The target is a DUF7683 domain-containing protein from an unclassified Bradyrhizobium.

Target sequence: MNAAHRLVGYDRQTELEKFEVAIPQRFLGEIRNVVRFDRDDPKATGCYQLTSEQARRIAGMVHRDRLPNGLDFFFEAYAANLDY

Starting nanobody, numbered sequentially: QVQLQESGGGLVAAGGSLRLSCAASGNTFRILLTGWYRQAPGKERELVASIFLGGNAAYADSVKGRFTISRDNAKNTVYLAMASLKPEDTAVYYCAAIQNKGYVNGFMPESEYDYWGQGTQVTVSS

Predicted structure:
Amino acid sequence: MNAAHRLVGYDRQTELEKFEVAIPQRFLGEIRNVVRFDRDDPKATGCYQLTSEQARRIAGMVHRDRLPNGLDFFFEAYAANLDY
Amino acid sequence: QVQLQESGGGLVAAGGSLRLSCAASGNTFRILLTGWYRQAPGKERELVASIFLGGNAAYADSVKGRFTISRDNAKNTVYLAMASLKPEDTAVYYCAAIQNKGYVNGFMPESEYDYWGQGTQVTVSS
């Protein structure tokens, strides 16, 4: 799997997933300037809650210029990548 | 504030199955990680399984392949389906949750959990 991560949005009221875009591995270096990874999680295998600005910056790297309103955004690994 | 209520515990023969439920109430917005812990008499409390808001799950090695954690966000409820139960699974099982944290992983330390249930007893007879 070339993409190990995603930008995902959950509806603020229902918490159902309403948005997802894959984030290729090559962007992790640049994403470190947007999201402070936990020191014990250098490969970002956990789940990171994003501000709207952080979400927008990450989406821009993969050419998604518009994010839906009313969502909470996260940067997280795909389920298949949960084994450390 | 969040209240967690466990249910579904009981006495079961070895090889049997149980399903535990953890119902969350109160201000449940952004519960990012829900975990099941267990504590046998005289032992430290240990993580059994945990589940992210989005459904990704982590398991202790001792329960992999036998236990399944799942969540129903519409009902604010997390389930632990336990199969192939063994006497060593006998313990009080606790539900716990982390709310509004900037980072979580499936193996967060016990001290990072914000809310705890009262526990439900599971007893597996030989």
């Amino acid at each position: 799997m070339n993409a190990a991560h995603r930008l995902v949005g959950y509806d603020r009221q229902t918490e159902l997933e309403k948005f997802e875009v894959a984030i290729p591995q090559r962007f992790l270096g640049e994403i470190r300037n947007v999201v402070r990874f936990d020191r014990d999680d250098p490969k970002a295998t956990g789940c990171y809650q994003l501000t709207s600005e952080q979400a927008r910056r990450i989406a821009g790297m993969v050419h998604r210029d518009r994010l839906p309103n009313g969502l909470d955004f996260f940067f997280e690994a795909y389920a298949a990548n949960l084994d450390y | 504030q969040v209240q967690l209520q466990e249910s579904g515990g009981g006495l079961v023969a070895a090889g049997g199955s149980l399903r535990l439920s953890c119902a969350a109430s109160g201000n449940t917005f952004r519960i990012l990680l829900t975990g099941w812990y267990r504590q046998a008499p005289g032992k430290e409390r240990e993580l059994v399984a945990s589940i992210f808001l989005g459904g990704n799950a982590a398991y202790a090695d001792s329960v992999k392949g036998r236990f399944t954690i799942s969540r129903d966000n519409a009902k604010n409820t997390v389930y632990l389906a336990m199969a192939s139960l063994k006497p060593e699974d006998t313990a009080v099982y606790y539900c716990a949750a982390i709310q509004n944290k900037g980072y979580v992983n499936g193996f967060m330390p016990e001290s990072e959990y914000d809310y705890w249930g009262q526990g439900t007893q599971v007893t597996v007879s030989s």

Every complex here is a computed model, and every binding outcome is predicted rather than measured.

## Design 1: G102Q and Y103I

Q: In the binder's CDR3, Gly102 pairs backbones with target Gln49, while Tyr103 lies against target Asp38, Asp41, Gly46 and Tyr48 and hydrogen-bonds to Asp41. What do G102Q and Y103I do?

A: The design ranks worse and has no reliable pose, so the starting nanobody remains the parent. Isoleucine may cover that patch poorly, but either mutation could be responsible.

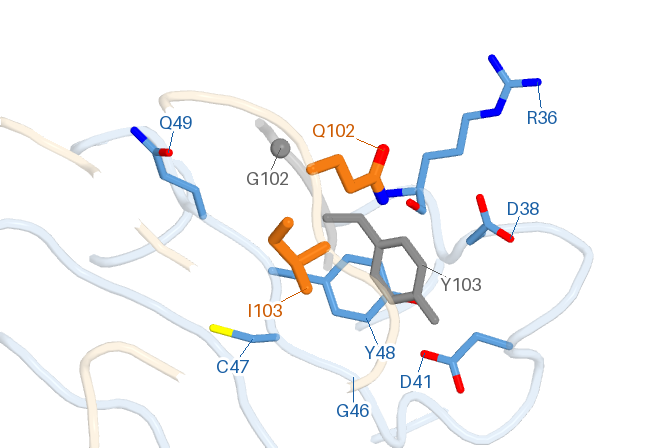
G102Q and Y103I laid onto the parent's pose near target Asp38, Asp41 and Gln49, with old side chains gray, new ones orange and target residues blue. Throughout, dashed lines are the polar contacts of just the one model drawn; a bond that most other predictions lack is treated as absent in the text.

## Design 2: R30Y and Y103H

Q: Binder Arg30, in CDR1, forms a salt bridge with target Asp72 and touches Glu15 and Gln49, close to the target's positive Arg12. How does R30Y fare with Y103H, which changes the ring beside target Asp41?

A: Predicted binding is about the same, and the parent stays. In a shifted pose, Tyr30 hydrogen-bonds to target Asp72, while His103 bonds to target Asp38 but leaves Asp41 and Gly46. Gains and losses may cancel.

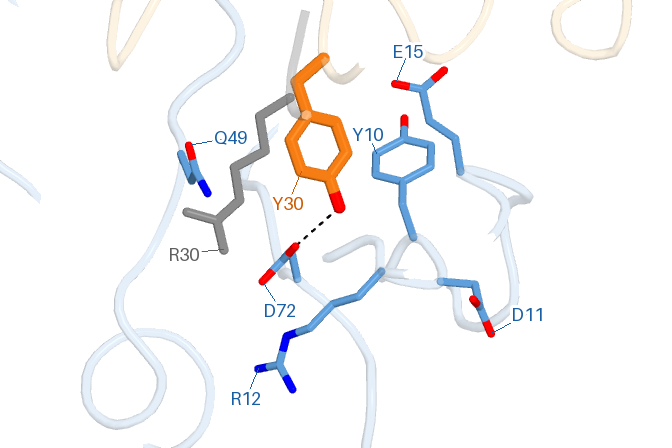
R30Y near target Arg12, Glu15 and Asp72.

## Design 3: F52M and N56F

Q: In CDR2, Phe52 rests on target Cys47, and Asn56 hydrogen-bonds to the target's Ala77 backbone while touching Ala79 and Leu82. What follows from F52M and N56F?

A: The modelled interface deteriorates, leaving the pose uncertain, and both mutations are dropped. One possible cause is that phenylalanine lacks asparagine's hydrogen-bonding amide.

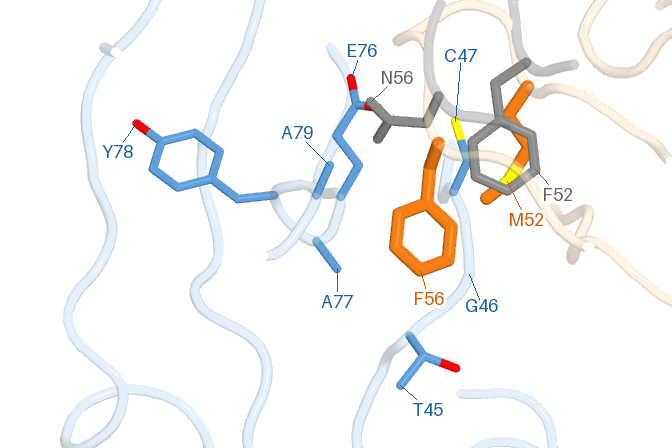
F52M and N56F near target Cys47, Ala77 and Ala79.

## Design 4: L53F and N105G

Q: Binder Leu53 sits against target Tyr10, Glu15 and Phe74, whereas Asn105 only grazes target Gly46 and Tyr84. Do L53F and N105G matter?

A: The ranking hardly moves, and the parent is retained. Phe53 keeps leucine's partners and Gly105 makes no lasting contact, while hydrogen bonds from binder Asn73 and Tyr103 disappear. The larger side chain seems to reach nothing new.

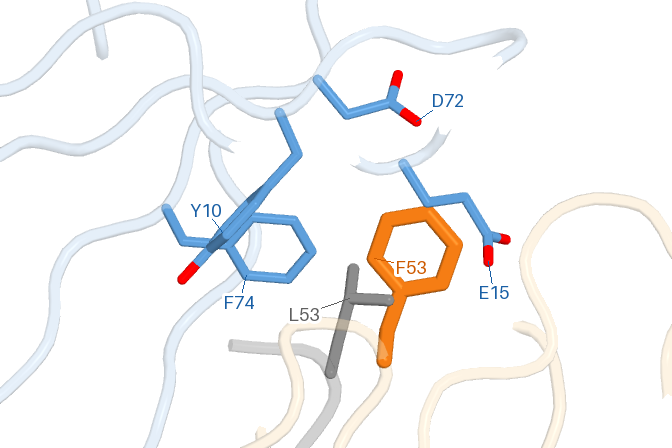
L53F near target Tyr10, Glu15 and Phe74.

## Design 5: Y103W and V104M

Q: Binder Tyr103 occupies the patch around target Asp41 and Tyr48, and Val104 pairs backbones with target Cys47. What happens with Y103W and V104M?

A: The pair is predicted to diminish binding and is discarded. No dependable pose emerges, so crowding by the larger side chains is only a guess.

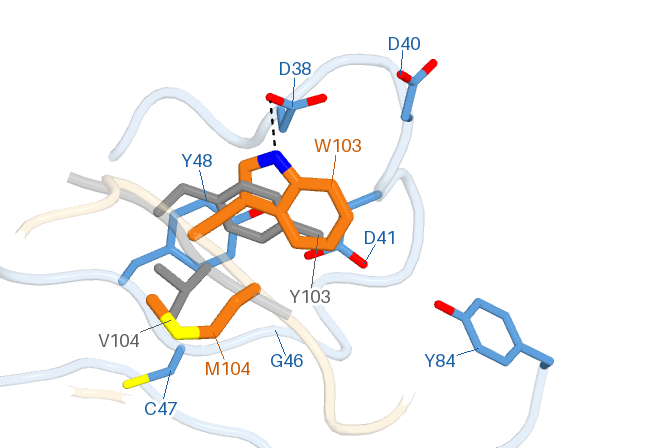
Y103W and V104M near target Asp41, Cys47 and Tyr48.

## Design 6: L53I and K101H

Q: Binder Leu53 touches target Tyr10, Glu15 and Phe74, and Lys101 just brushes target Gln49. Where do L53I and K101H lead?

A: Predicted binding is weaker, so the parent stands. Isoleucine branches nearer the backbone and histidine is mostly uncharged, but without a trustworthy pose the cause is unresolved.

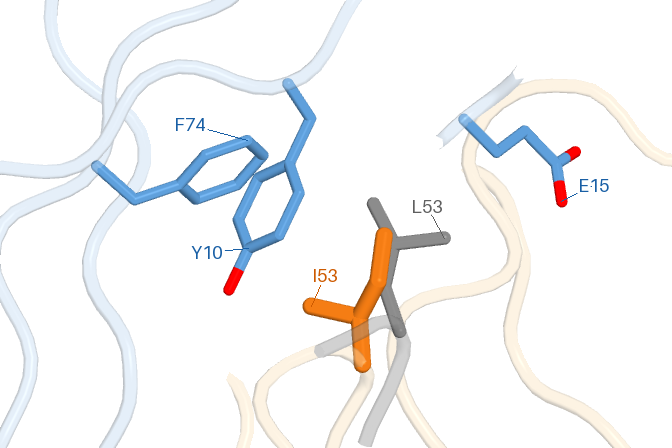
L53I near target Tyr10, Glu15 and Phe74.

## Design 7: I31S and N56T

Q: Binder Ile31 scarcely reaches target Glu15, while Asn56 bonds to the backbone of target Ala77. What should we expect of I31S and N56T?

A: They are expected to reduce affinity and are not kept. The binder cannot be placed reliably. Threonine may be too short for the bond, or serine may support CDR1 less well.

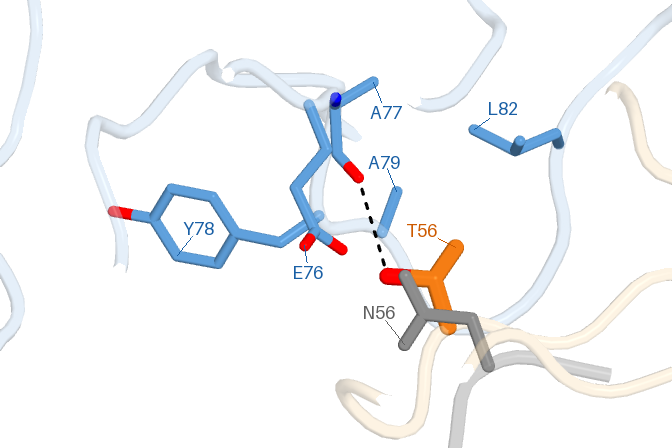
N56T near target Ala77, Ala79 and Leu82.

## Design 8: F29W and F52Y

Q: Binder Phe29 leans on target Arg12, and Phe52 on target Cys47. What comes of exchanging their rings through F29W and F52Y?

A: The design ranks level with the parent, which stays. Both rings keep their partners, and binder Ala58 gains contact with target Tyr84. The added polar groups apparently find no bond to make.

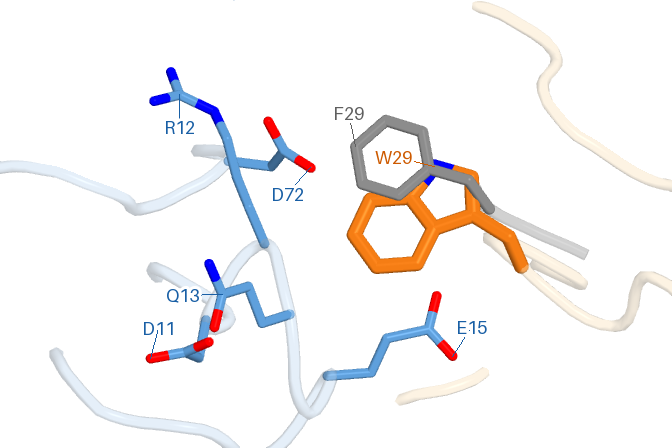
F29W near target Arg12, Gln13 and Glu15.

## Design 9: R30Y and F52M

Q: Binder Arg30 pairs with target Asp72 near the like-charged Arg12, and Phe52 contacts target Cys47. What if R30Y and F52M come together?

A: The modelled interface improves, making this the new parent. Tyr30 hydrogen-bonds to target Asp72 and the Tyr10 backbone, and its ring reaches target Phe74. Met52 settles against target Gly46, and binder Asn56 adds a bond to the target's Ala79 backbone. Broader packing and less repulsion may help, though neither mutation is tested alone.

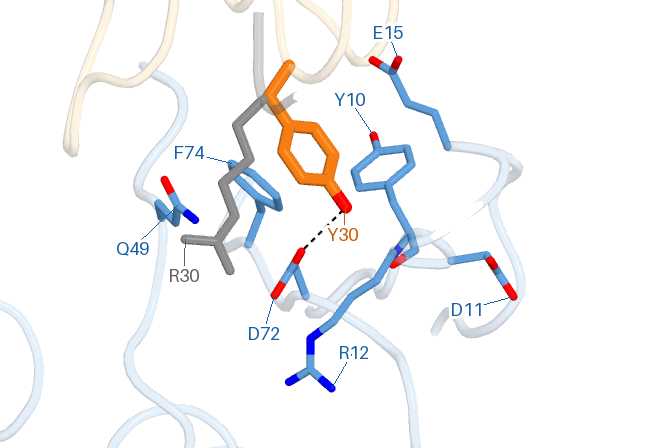
R30Y near target Tyr10, Asp72 and Phe74.

## Design 10: L53I and K101R

Q: Binder Leu53 still meets target Tyr10, Glu15 and Phe74, with Lys101 at the edge of target Gln49. How do L53I and K101R perform?

A: Predicted binding is stronger, and both are carried forward. The contacts do not explain why: Ile53 loses target Phe74, and Arg101 only skims target Gln49. L53I also appears in design 6, so the accompanying mutation or the parent seems to matter.

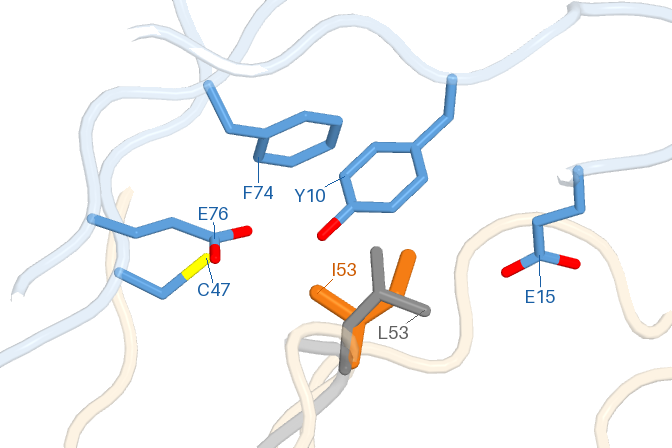
L53I among target Tyr10, Glu15 and Phe74.

## Design 11: F29L and Y30R

Q: Binder Phe29 now lies along the target loop from Arg12 to Glu15, and Tyr30 touches target Glu15 and Phe74 while bonding to Asp72. What about F29L with the reversal Y30R?

A: This ranks better and becomes the parent. Leu29 retains target Arg12 and Glu15, and Arg30 restores its salt bridge to Asp72. Binder Ile53 reaches target Phe74, while Gly54 and Asn73 gain hydrogen bonds to target Arg6 and Glu15, respectively. What suits position 30 may depend on its neighbours.

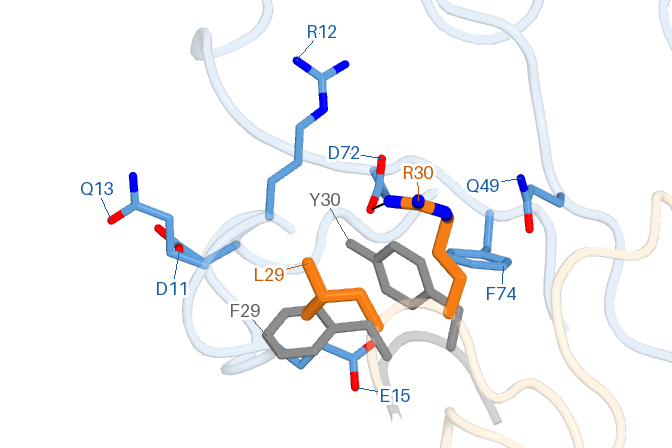
F29L and Y30R near target Arg12, Glu15 and Asp72.

## Design 12: R30L and N105G

Q: Binder Arg30 holds target Asp72 through its charge and Glu15 through its backbone, while Asn105 lightly touches target Gly46. What is the effect of R30L and N105G?

A: They are predicted to diminish binding, and neither is adopted. Leu30 keeps only the backbone bond, and binder Leu29, Ile53 and Asn73 lose contacts. Since position 105 stays marginal, the missing salt bridge is the likelier cause.

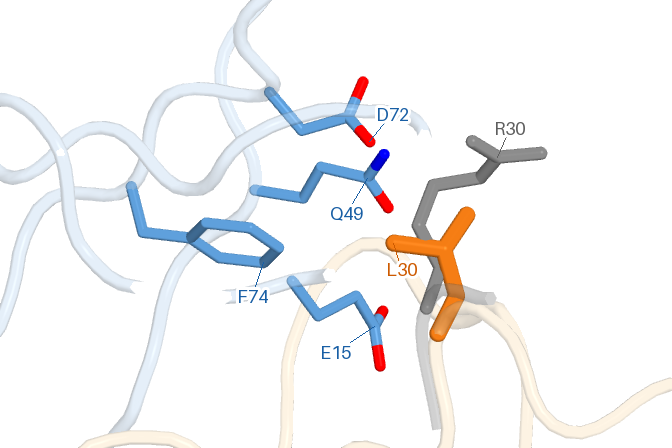
R30L near target Glu15 and Asp72.

## Design 13: L29R and G54P

Q: Binder Leu29 contacts target Arg12 and Glu15, and the Gly54 backbone bonds to target Arg6. How does the model respond to L29R and G54P?

A: The design ranks far worse, with no convincing pose, and is set aside. Proline may forbid a backbone shape that glycine allows, although this pair alone cannot clear Arg29.

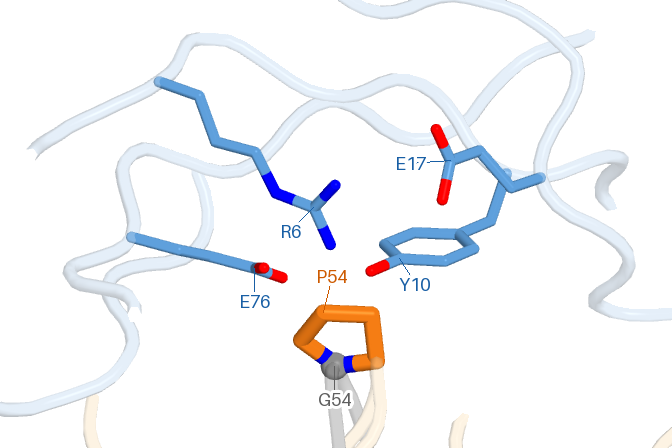
G54P near target Arg6 and Tyr10.

## Design 14: L29R and G102K

Q: Binder Leu29 lies against target Arg12 and Glu15, and Gly102 pairs backbones with target Gln49. What does adding positive charge through L29R and G102K do?

A: It is expected to enhance affinity, and this design becomes the parent. Arg29 forms a salt bridge with target Asp72 despite lying beside target Arg12. Lys102 preserves the backbone pairing, binder Asn100 and Arg101 gain bonds to target Gln49, and Thr28 bonds to target Glu15. This wider polar network plausibly outweighs the repulsion, and points to proline as the trouble in design 13.

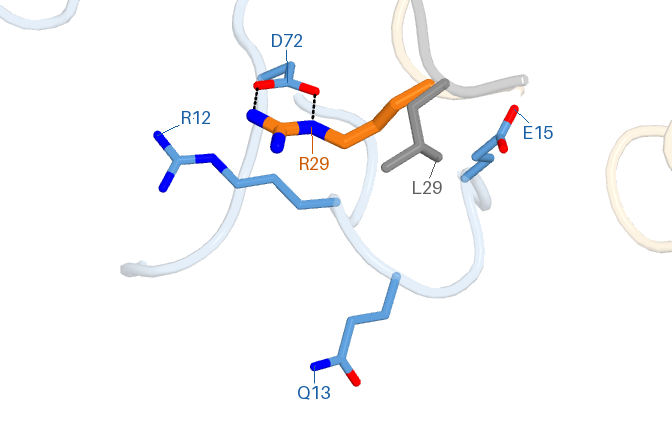
L29R near target Arg12, Glu15 and Asp72.

## Design 15: G54A and Y103M

Q: Binder Gly54 bonds to target Arg6, and Tyr103 covers target Asp38, Asp41, Gly46 and Tyr48. Where do G54A and Y103M rank?

A: Far worse than the parent, which is kept. With no credible pose, we can only infer that position 54 has little room, that position 103 prefers a ring, or both.

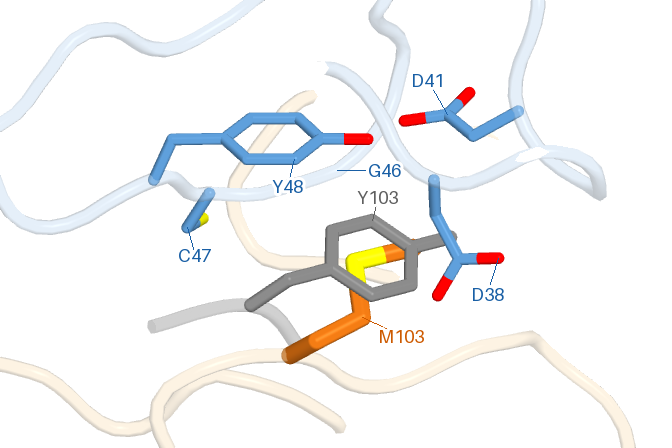
Y103M near target Asp38, Asp41 and Tyr48.

## Design 16: R101N and Y103F

Q: The backbone of binder Arg101 bonds to target Gln49, and Tyr103 lies beside target Asp38 and Asp41. What results from R101N and Y103F?

A: Predicted binding is much weaker, so the parent holds. Phe103 keeps tyrosine's packing, but Asn101 and binder Asn100 lose their bonds to target Gln49, and Thr28 loses its bond to target Glu15. That suggests a disrupted polar network, though the missing hydroxyl may also contribute.

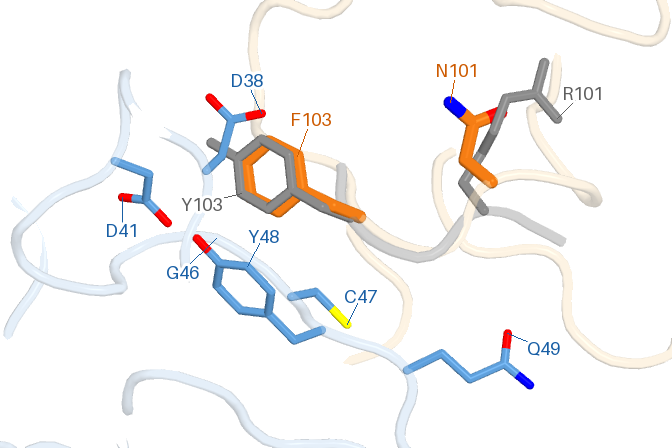
R101N and Y103F near target Asp38, Asp41 and Gln49.

## Design 17: N105W and F107Y

Q: Target Tyr84 has faint contact with binder Asn105 and rests against binder Phe107. What do N105W and F107Y bring?

A: The modelled interface deteriorates sharply, and both are dropped. The new rings both meet target Tyr84, but in CDR1, Arg29 loses its salt bridge to target Asp72 and Thr28 its bond to target Glu15. Added bulk in one loop may unsettle another.

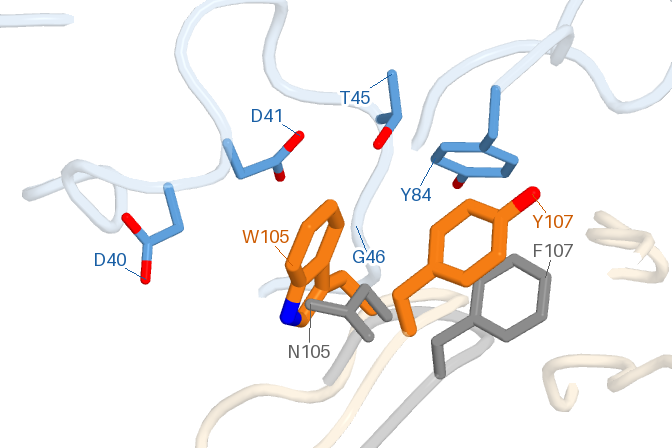
N105W and F107Y near target Gly46 and Tyr84.

## Design 18: R29W and Y103I

Q: Binder Arg29 touches target Arg12 and pairs with Asp72, while Tyr103 fills the patch by target Tyr48. How do R29W and Y103I compare?

A: They are expected to reduce affinity greatly, and the parent stays. No pose is reliable, but removing a charge suited to target Asp72 and a ring from CDR3 could each be costly.

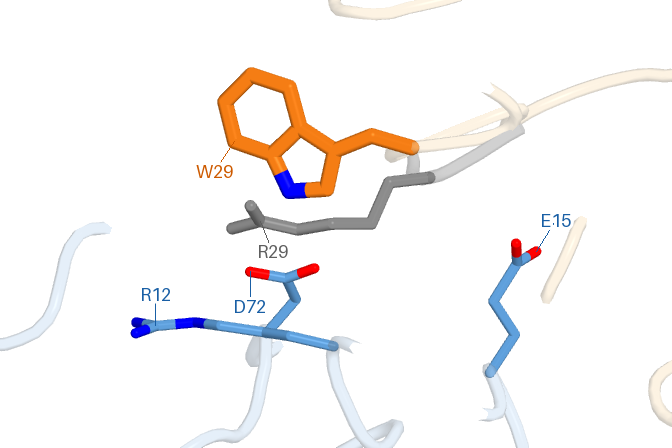
R29W laid onto the parent's pose near target Arg12, Glu15 and Asp72.

## What the predictions favor

Design 14 is the best overall, ranking far better than the start with a confidently modelled interface. Its net mutations are F29R, F52M, L53I, K101R and G102K.

Final sequence: QVQLQESGGGLVAAGGSLRLSCAASGNTRRILLTGWYRQAPGKERELVASIMIGGNAAYADSVKGRFTISRDNAKNTVYLAMASLKPEDTAVYYCAAIQNRKYVNGFMPESEYDYWGQGTQVTVSS

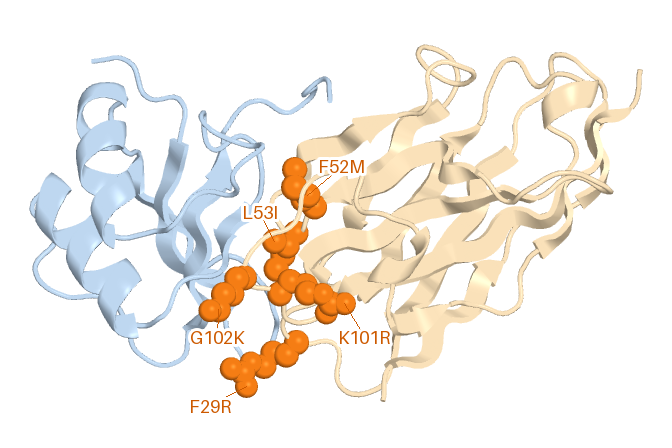
The final complex, with the target pale blue, the binder pale orange and side chains that differ from the start as orange spheres.

Because mutations come in pairs, preferences at single positions are inferences. In CDR1, the predictions favor arginines at 29 and 30 facing target Asp72, although a hydrogen-bonding tyrosine can also serve at 30. Hydrophobic Leu32, Met52 and Ile53 cover the target's surface around Phe74, Cys47 and Tyr10. Flexible Gly54 suits the bond to target Arg6, and the Asn56 amide suits the target backbone at Ala77 and Ala79.

In CDR3, they favor positive side chains at 101 and 102, backbone pairing from 102 and 104 to target Gln49 and Cys47, and a polar ring such as tyrosine at 103. Designs rank worse when they carry leucine at 30, replace Gly54 or Asn56, put a nonpolar or oversized side chain at 103, or add bulk near target Tyr84 at the expense of CDR1's polar contacts.